Designing a helical binder for a DUF1642 domain-containing protein

This site on a DUF1642 domain-containing protein poses a problem of mixed chemistry. Its helices present acidic, amide and hydrophobic side chains close together, while a neighbouring loop exposes a tyrosine and small oily residues. A binder has to cover the nonpolar parts without stranding polar groups that would otherwise be satisfied by water.

The target sequence: MAEKKNNATKSDVAAAQAAQKIPKAEKKPLDKFGKKEVFKASDKVEYTFQFPGTRAAQAILDESKNGYGVIVDSVYYERIMKDVIVEPLGLDLDYWDEHEGYREVMNAADNFLGGLLN

The starting design, a 93-residue minibinder: GIIILIIVIIIIKDFIKDSIKYLKEFREERKKVGEDQLKRLNWKYLRKASYALNKRFEKVDILFENSDDKELKKLAVKSLQEIFKIFEQIVDQ

Predicted structure:
């Protein structure tokens, strides 16, 4: 009786440990923090995006909104160039006076950032 | 006045038209993408609709710049916001 009781108790512990070790919905650890993506614009210049983490990305969105809660593109794109585009560095709105692909690159970076937050 | 109300209705109608256009485009594009691209597609269309919404808010602001009908302005803003919420709900399904 004691050995059978102990075996049942060990089986209960083993079942509890197995339940605790069952992965939640077979999800992999998220690999998005720091994730990089290279976008080649139509003028052949390559831009590297890096995900700055959920907290930083959400701050970019929130700090770019107007009083109606809608993103203001000029504010938002400056933050994308500062905090999301990691190569080349030092981009600002004036860069696009000498380089093609302003909307193309901004849309790609926006899609990268928002896609990882979604 | 009645002229301002008519313009409010036009602004709202135009945003509904934009929203329906974007939903049709979204549904067609959704058929062509894999599951790994769906979150990016949803974001793309939310951003398209959000841009159109902001253009309508700009028109509301201009329309009411010299009007003291604060209740009609609030109704216009609320109506546009509710249309966008419905758009969000449809895209997220």

All structures and binding effects described here come from computer prediction, not from laboratory measurement.

The binder meets the target mainly through its second helix. Each trial makes substitutions in the baseline, the best design so far, and is compared with it. Substituted residues always belong to the binder, and the partners they touch belong to the target.

Trial 1. What happens with Lys39 to Gln, Leu53 to Ile and Asn54 to Arg? Lys39 hydrogen-bonds to target Asn118, Leu53 and Asn54 rest against Val70, and Asn54 also hydrogen-bonds to Asn66.

Prediction: The combination is expected to hurt badly, and the model cannot place the binder reliably. Arginine may be too long for the space beside the loop, but no substitution can be singled out.

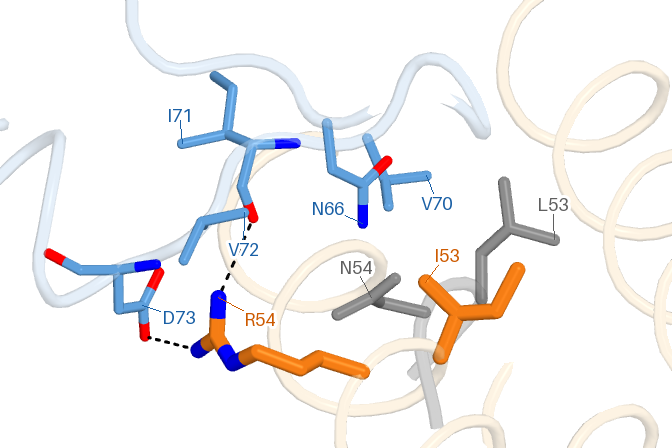
Asn54 to Arg and Leu53 to Ile near target Asn66 and Val70, with old side chains gray, new ones orange and target residues blue. In every panel, a dashed line is a polar contact in that particular model; the text counts only contacts that most of the models share.

Trial 2. Arg40 forms a salt bridge with target Glu37 and lies against Asn111, which its backbone hydrogen-bonds. What does Arg40 to Gln do?

Prediction: Predicted affinity decreases sharply, and no dependable binding arrangement emerges. Glutamine is shorter and uncharged, so the design probably misses arginine's reach and its pairing with Glu37.

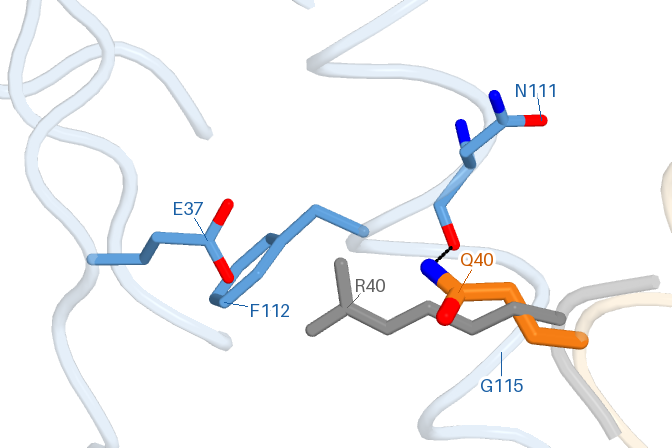
Arg40 to Gln beside target Glu37 and Asn111.

Trial 3. Leu46, on the second helix, has no lasting contact with the target. How does Leu46 to Lys fare?

Prediction: It is expected to help, and Lys46 enters the baseline. The lysine only grazes target Asn118, which explains little. A charged side chain may simply suit this polar edge better than an oily one.

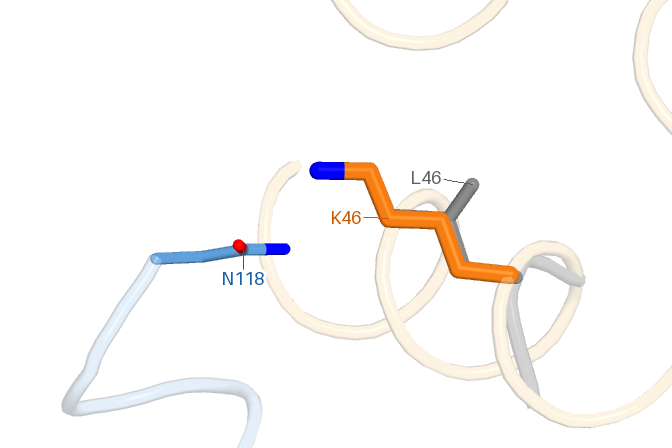
Leu46 to Lys near target Asn118.

Trial 4. What follows from Asn42 to Leu, Arg47 to Asp and Phe57 to Trp? Asn42 brushes target Asn118. Arg47 lies against Ile71 and Tyr76 and forms salt bridges with Asp73 and Asp110, while Phe57 covers Tyr68 and Val70.

Prediction: A large decrease in predicted affinity follows, with the binder's position left uncertain. An aspartate facing target aspartates should be repelled, though the other substitutions may contribute.

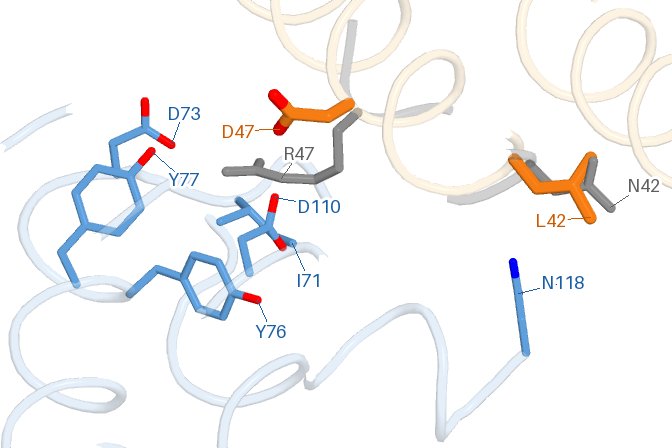
Arg47 to Asp and Asn42 to Leu, laid onto the earlier design's pose, near target Asp73, Asp110 and Asn118.

Trial 5. The ring of Phe57 sits against Tyr68 and Val70 in the target's loop. What is the effect of Phe57 to Ala?

Prediction: This is expected to hurt. Ala57 still meets Tyr68 but loses Val70, and binder Gln81 gains a hydrogen bond to the Tyr68 backbone. That bond apparently cannot make up for the missing hydrophobic surface.

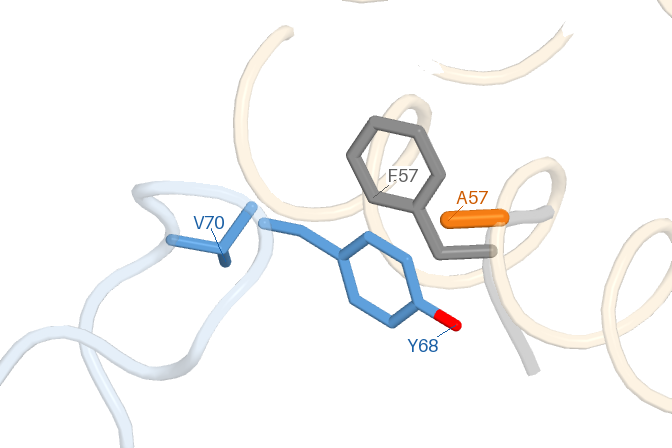
Phe57 to Ala beside target Tyr68 and Val70.

Trial 6. Trp43 nestles against target Leu61, Asp110 and Gly114, and hydrogen-bonds to Asp110. What about Trp43 to Ala?

Prediction: Predicted affinity decreases steeply, and the model finds no convincing complex. Tryptophan combines a broad nonpolar face with a hydrogen-bond donor, and glycine on the target helix likely leaves room for its ring. Alanine's methyl group can replace neither feature.

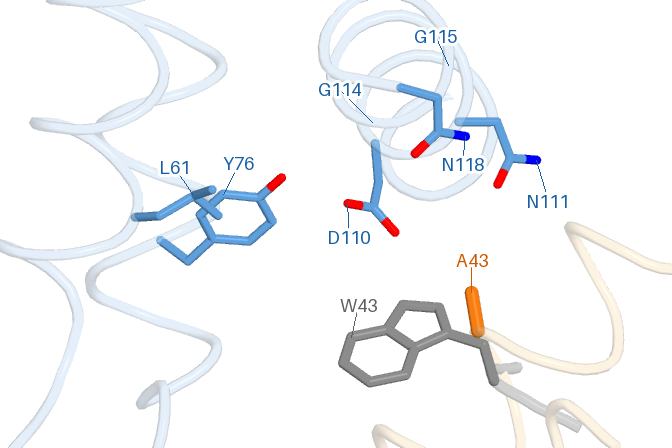
Trp43 to Ala near target Leu61, Asp110 and Gly114.

Trial 7. Asn42 makes only glancing contact with target Asn118. What comes of Asn42 to Gln?

Prediction: Predicted affinity is essentially unchanged, and the baseline keeps Asn42. The longer amide does hydrogen-bond to Asn118, but such a bond may be worth little more than the bonds to water it replaces.

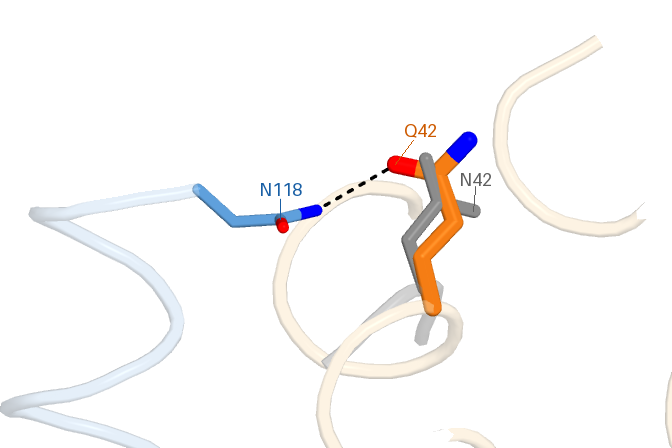
Asn42 to Gln beside target Asn118.

Trial 8. Lys39 bonds to target Asn118, Arg47 pairs with Asp73 and Asp110, and Phe57 covers Tyr68 and Val70. How do Lys39 to Asn, Arg47 to His and Phe57 to Ile work together?

Prediction: They are expected to hurt greatly, leaving no trustworthy placement. Histidine is shorter than arginine and mostly neutral, so it probably cannot serve both aspartates. With the other positions also shrinking, the cause is not isolated.

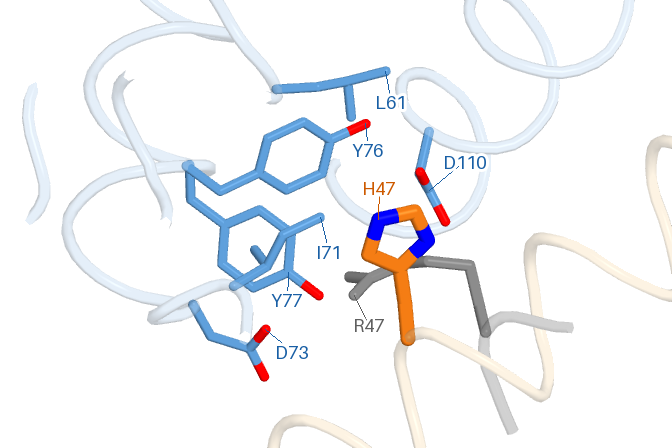
Arg47 to His near target Ile71, Asp73, Tyr76 and Asp110.

Trial 9. What results from Asn42 to Gln, Arg47 to Leu and Ser50 to Val? Asn42 skims target Asn118, Arg47 bridges Asp73 and Asp110, and Ser50 lightly meets Val70 and Ile71.

Prediction: The decrease in predicted affinity is large, and how the binder sits is unresolved. Gln42 was neutral alone, which points toward the other substitutions. Leucine offers the aspartates no charge, and branched valine may crowd the loop.

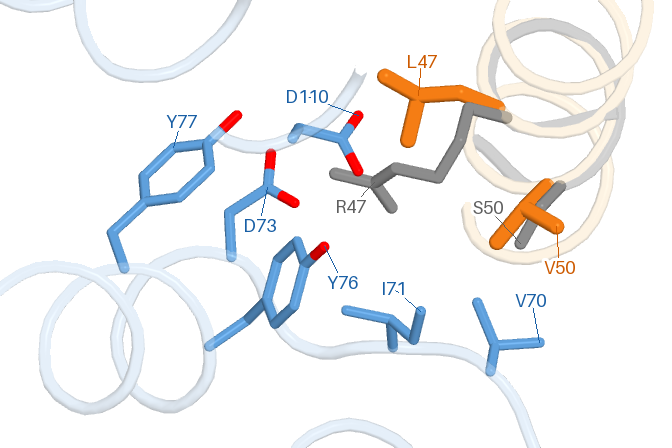
Arg47 to Leu and Ser50 to Val, laid onto the earlier design's pose, near target Val70, Ile71, Asp73 and Asp110.

Trial 10. Lys44 just reaches target Asn111, Ser50 skims Val70 and Ile71, and Glu58 has no regular partner. What do Lys44 to Gln, Ser50 to Gly and Glu58 to Asp bring?

Prediction: Predicted affinity increases, and all three join the baseline. Gln44 settles against Asn111, Gly50 stays in faint contact with Val70, and Asp58 remains unengaged. Binder Tyr51 now hydrogen-bonds to target Asp73 and Tyr77. The helix may be seated better, although no single substitution can take the credit.

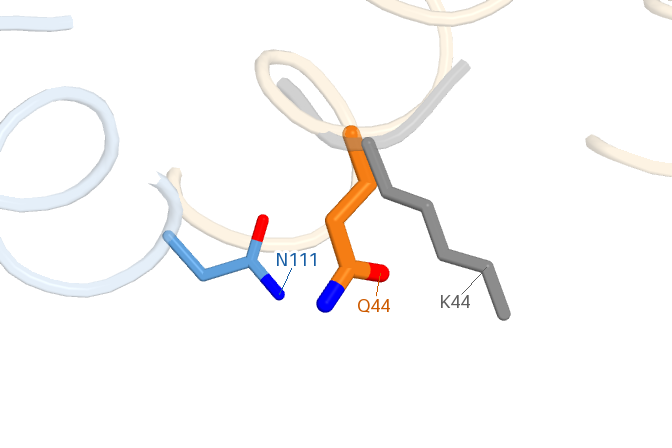
Lys44 to Gln beside target Asn111.

Trial 11. What happens with Lys39 to Val, Gly50 to Pro and Phe57 to Leu? Lys39 lies against target Asn118 and bonds to it through the backbone, Gly50 grazes Val70, and Phe57 covers Tyr68 and Val70.

Prediction: This set is expected to hurt severely, and the complex cannot be modelled with confidence. Proline lacks the backbone hydrogen a helix needs and could kink the main binding helix. The shorter side chains at 39 and 57 may add to the loss.

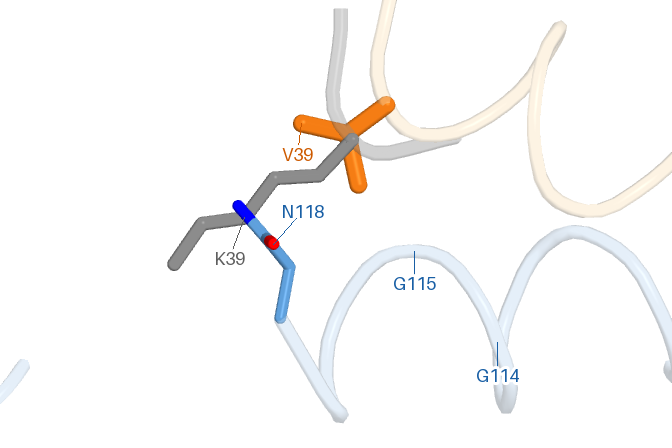
Lys39 to Val near target Gly114, Gly115 and Asn118.

Trial 12. With the Phe57 ring spanning target Tyr68 and Val70, how does Phe57 to Val compare?

Prediction: Predicted affinity decreases. Like alanine, valine keeps Tyr68 and loses Val70, suggesting that this position needs reach as well as hydrophobic character.

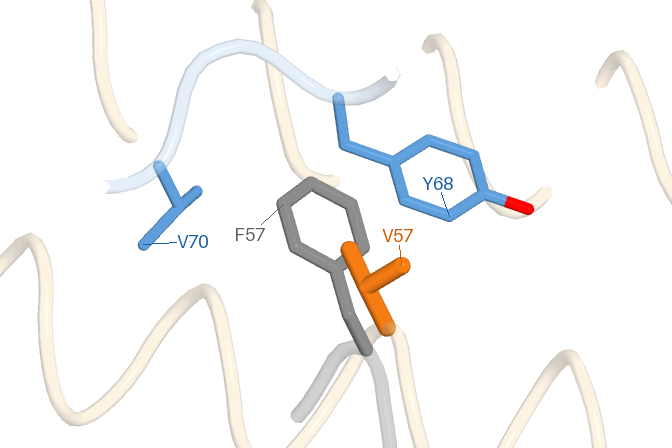
Phe57 to Val beside target Tyr68 and Val70.

Trial 13. Lys73, on the binder's third helix, has only a marginal contact with target Tyr68. What does Lys73 to His do?

Prediction: The substitution is expected to hurt. Histidine touches Tyr68 just as lightly, so the contacts do not explain the result.

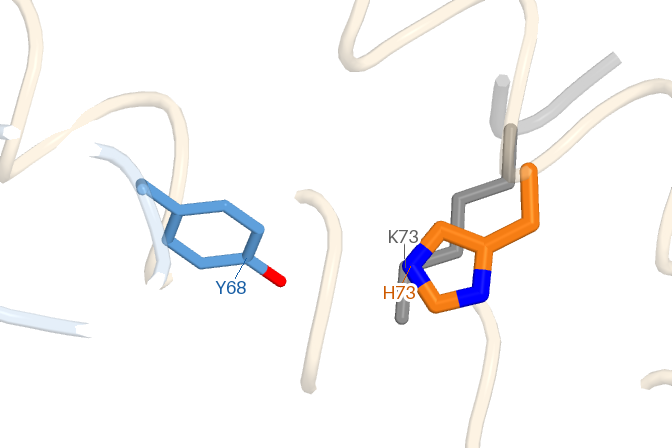
Lys73 to His near target Tyr68.

Trial 14. Tyr51 rests on target Asp73 and hydrogen-bonds to it and to Tyr77. What follows from Tyr51 to Arg?

Prediction: Predicted affinity increases greatly, and Arg51 is carried forward. It forms a salt bridge with Asp73, while the bond to Tyr77 disappears, as does one that binder Lys46 had been making to target Asn118. A charged partner for this acidic patch seems to outweigh those neutral bonds.

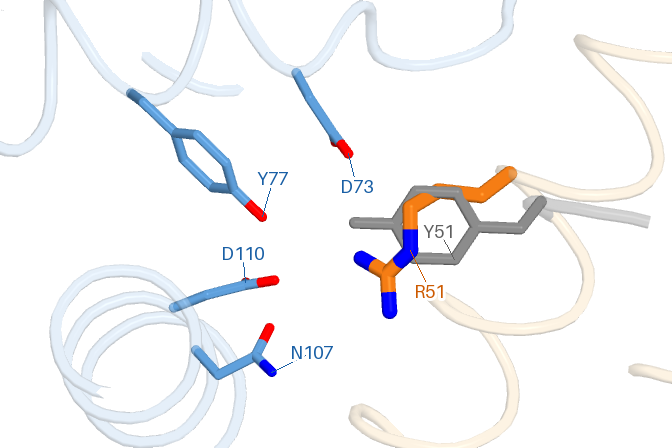
Tyr51 to Arg near target Asp73, Tyr77, Asn107 and Asp110.

Trial 15. Gln89, on the third helix, has no consistent target partner. What is the effect of Gln89 to Glu?

Prediction: It is expected to make no real difference and is not kept. The glutamate also stays clear of the target, so its charge probably has little to act on.

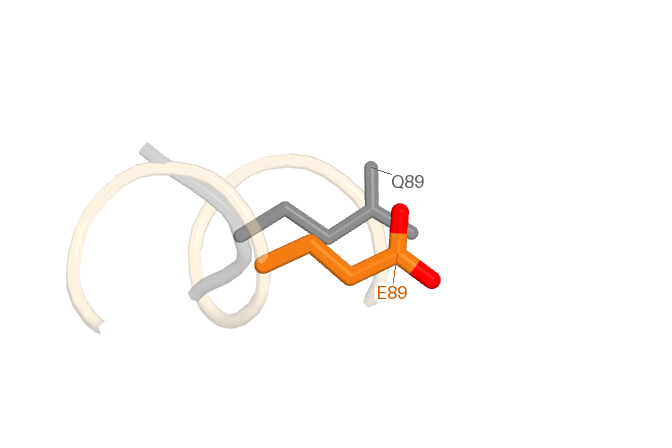
Gln89 to Glu, with no target residue close enough to draw.

Trial 16. Lys17 sits on the first helix, off the interface. How does the charge reversal Lys17 to Glu fare?

Prediction: Predicted affinity holds about level, and Lys17 stays. Glu17 finds no partner either, which suggests that charge matters mainly close to the target.

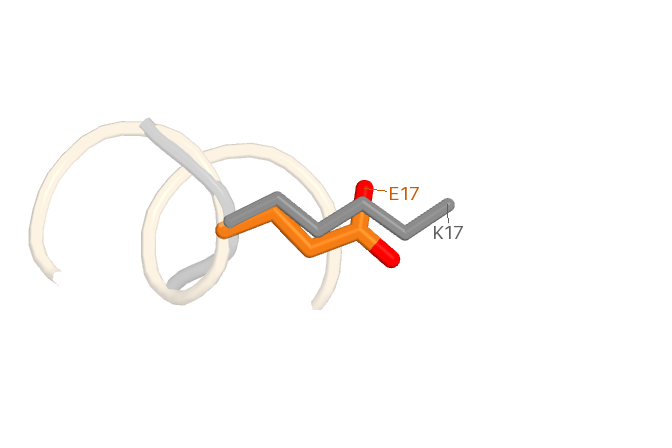
Lys17 to Glu, with no target residue near enough to show.

Trial 17. Gly1, at the binder's amino terminus, does not engage the target. What about Gly1 to Ser?

Prediction: Little changes in predicted affinity, so the baseline stands. The added hydroxyl gains no stable contact and presumably faces water.

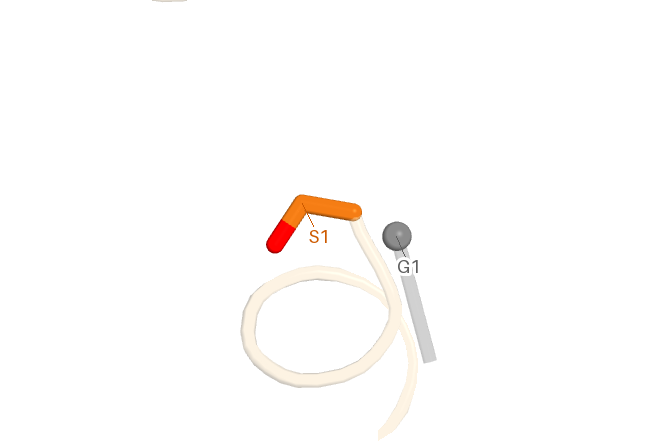
Gly1 to Ser, with no target residue within drawing range.

Trial 18. Arg40 pairs with target Glu37 and leans on Asn111, Arg51 pairs with Asp73, and Ile83 lies outside the interface. What comes of Arg40 to Glu, Arg51 to Lys and Ile83 to Leu?

Prediction: Together they are expected to hurt. Glu40 keeps Asn111 but loses the salt bridge, Lys51 merely brushes Asp73, Tyr77 and Asn107, and Leu83 remains unengaged. Binder Trp43 also loses its close fit against Asp110. The missing salt bridges are plausible causes, yet the loss is milder than with Gln40 in the starting design, so dependence on Arg40 may vary with the rest of the interface.

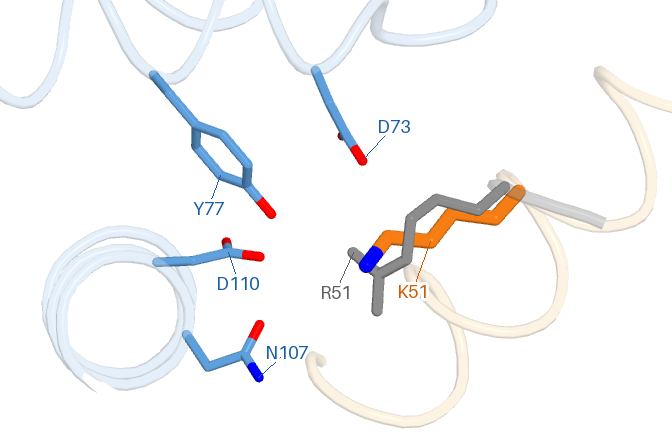
Arg51 to Lys near target Asp73, Tyr77 and Asn107.

Trial 19. Gly50 has only a faint contact with target Val70. What does Gly50 to Asn do?

Prediction: Predicted affinity stays about the same, and glycine is retained. Asn50 fits against Val70 and Ile71 and hydrogen-bonds to the Ile71 backbone. The cost of stripping water from its amide may cancel these gains.

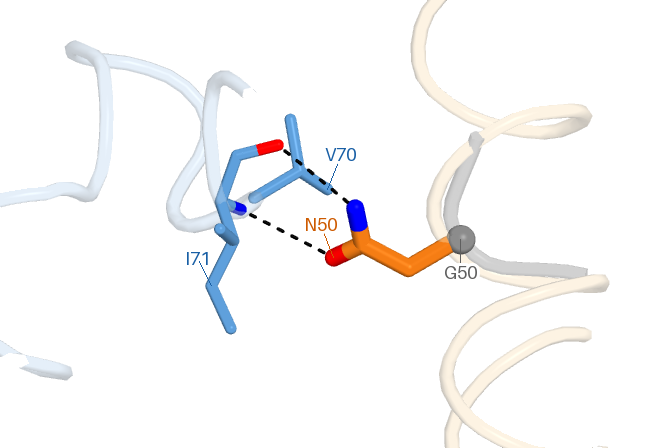
Gly50 to Asn beside target Val70 and Ile71.

The best design overall comes from trial 14 and carries Lys44 to Gln, Leu46 to Lys, Ser50 to Gly, Tyr51 to Arg and Glu58 to Asp. Its interface is modelled with confidence, and its predicted affinity is far above that of the starting design.

The final sequence: GIIILIIVIIIIKDFIKDSIKYLKEFREERKKVGEDQLKRLNWQYKRKAGRALNKRFDKVDILFENSDDKELKKLAVKSLQEIFKIFEQIVDQ

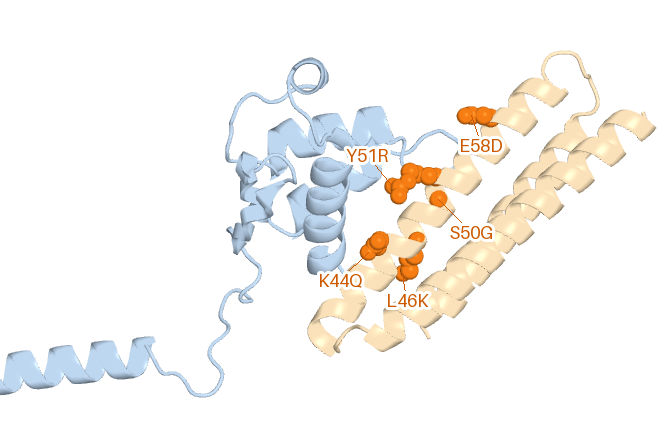
The whole final complex, with the target pale blue, the binder pale orange and side chains that differ from the start as orange spheres.

For this target, the predictions favor a helix that brings arginines to the acidic residues: binder Arg51 to target Asp73, Arg47 to Asp73 and Asp110, and Arg40 to Glu37. Arg47 is only ever replaced alongside other residues, so its case is less direct. They also favor large aromatic side chains, with Trp43 against target Leu61, Ile71, Asp110 and Gly114, and Phe57 across Tyr68 and Val70.

Around these, the preferred design keeps binder Lys39 and Gln44 against target Asn118 and Asn111, Leu53 and Asn54 against Val70, and Asp61, Val77 and Gln81 at Tyr68. Lysine is preferred to leucine at binder position 46 and to histidine at 73, and position 50 accepts glycine or asparagine. The predictions argue against shrinking the aromatic residues or removing positive charge opposite the acids, and probably against proline within the binding helix. They give little reason to add a neutral hydrogen bond for its own sake, or to alter the distant positions 1, 17 and 89.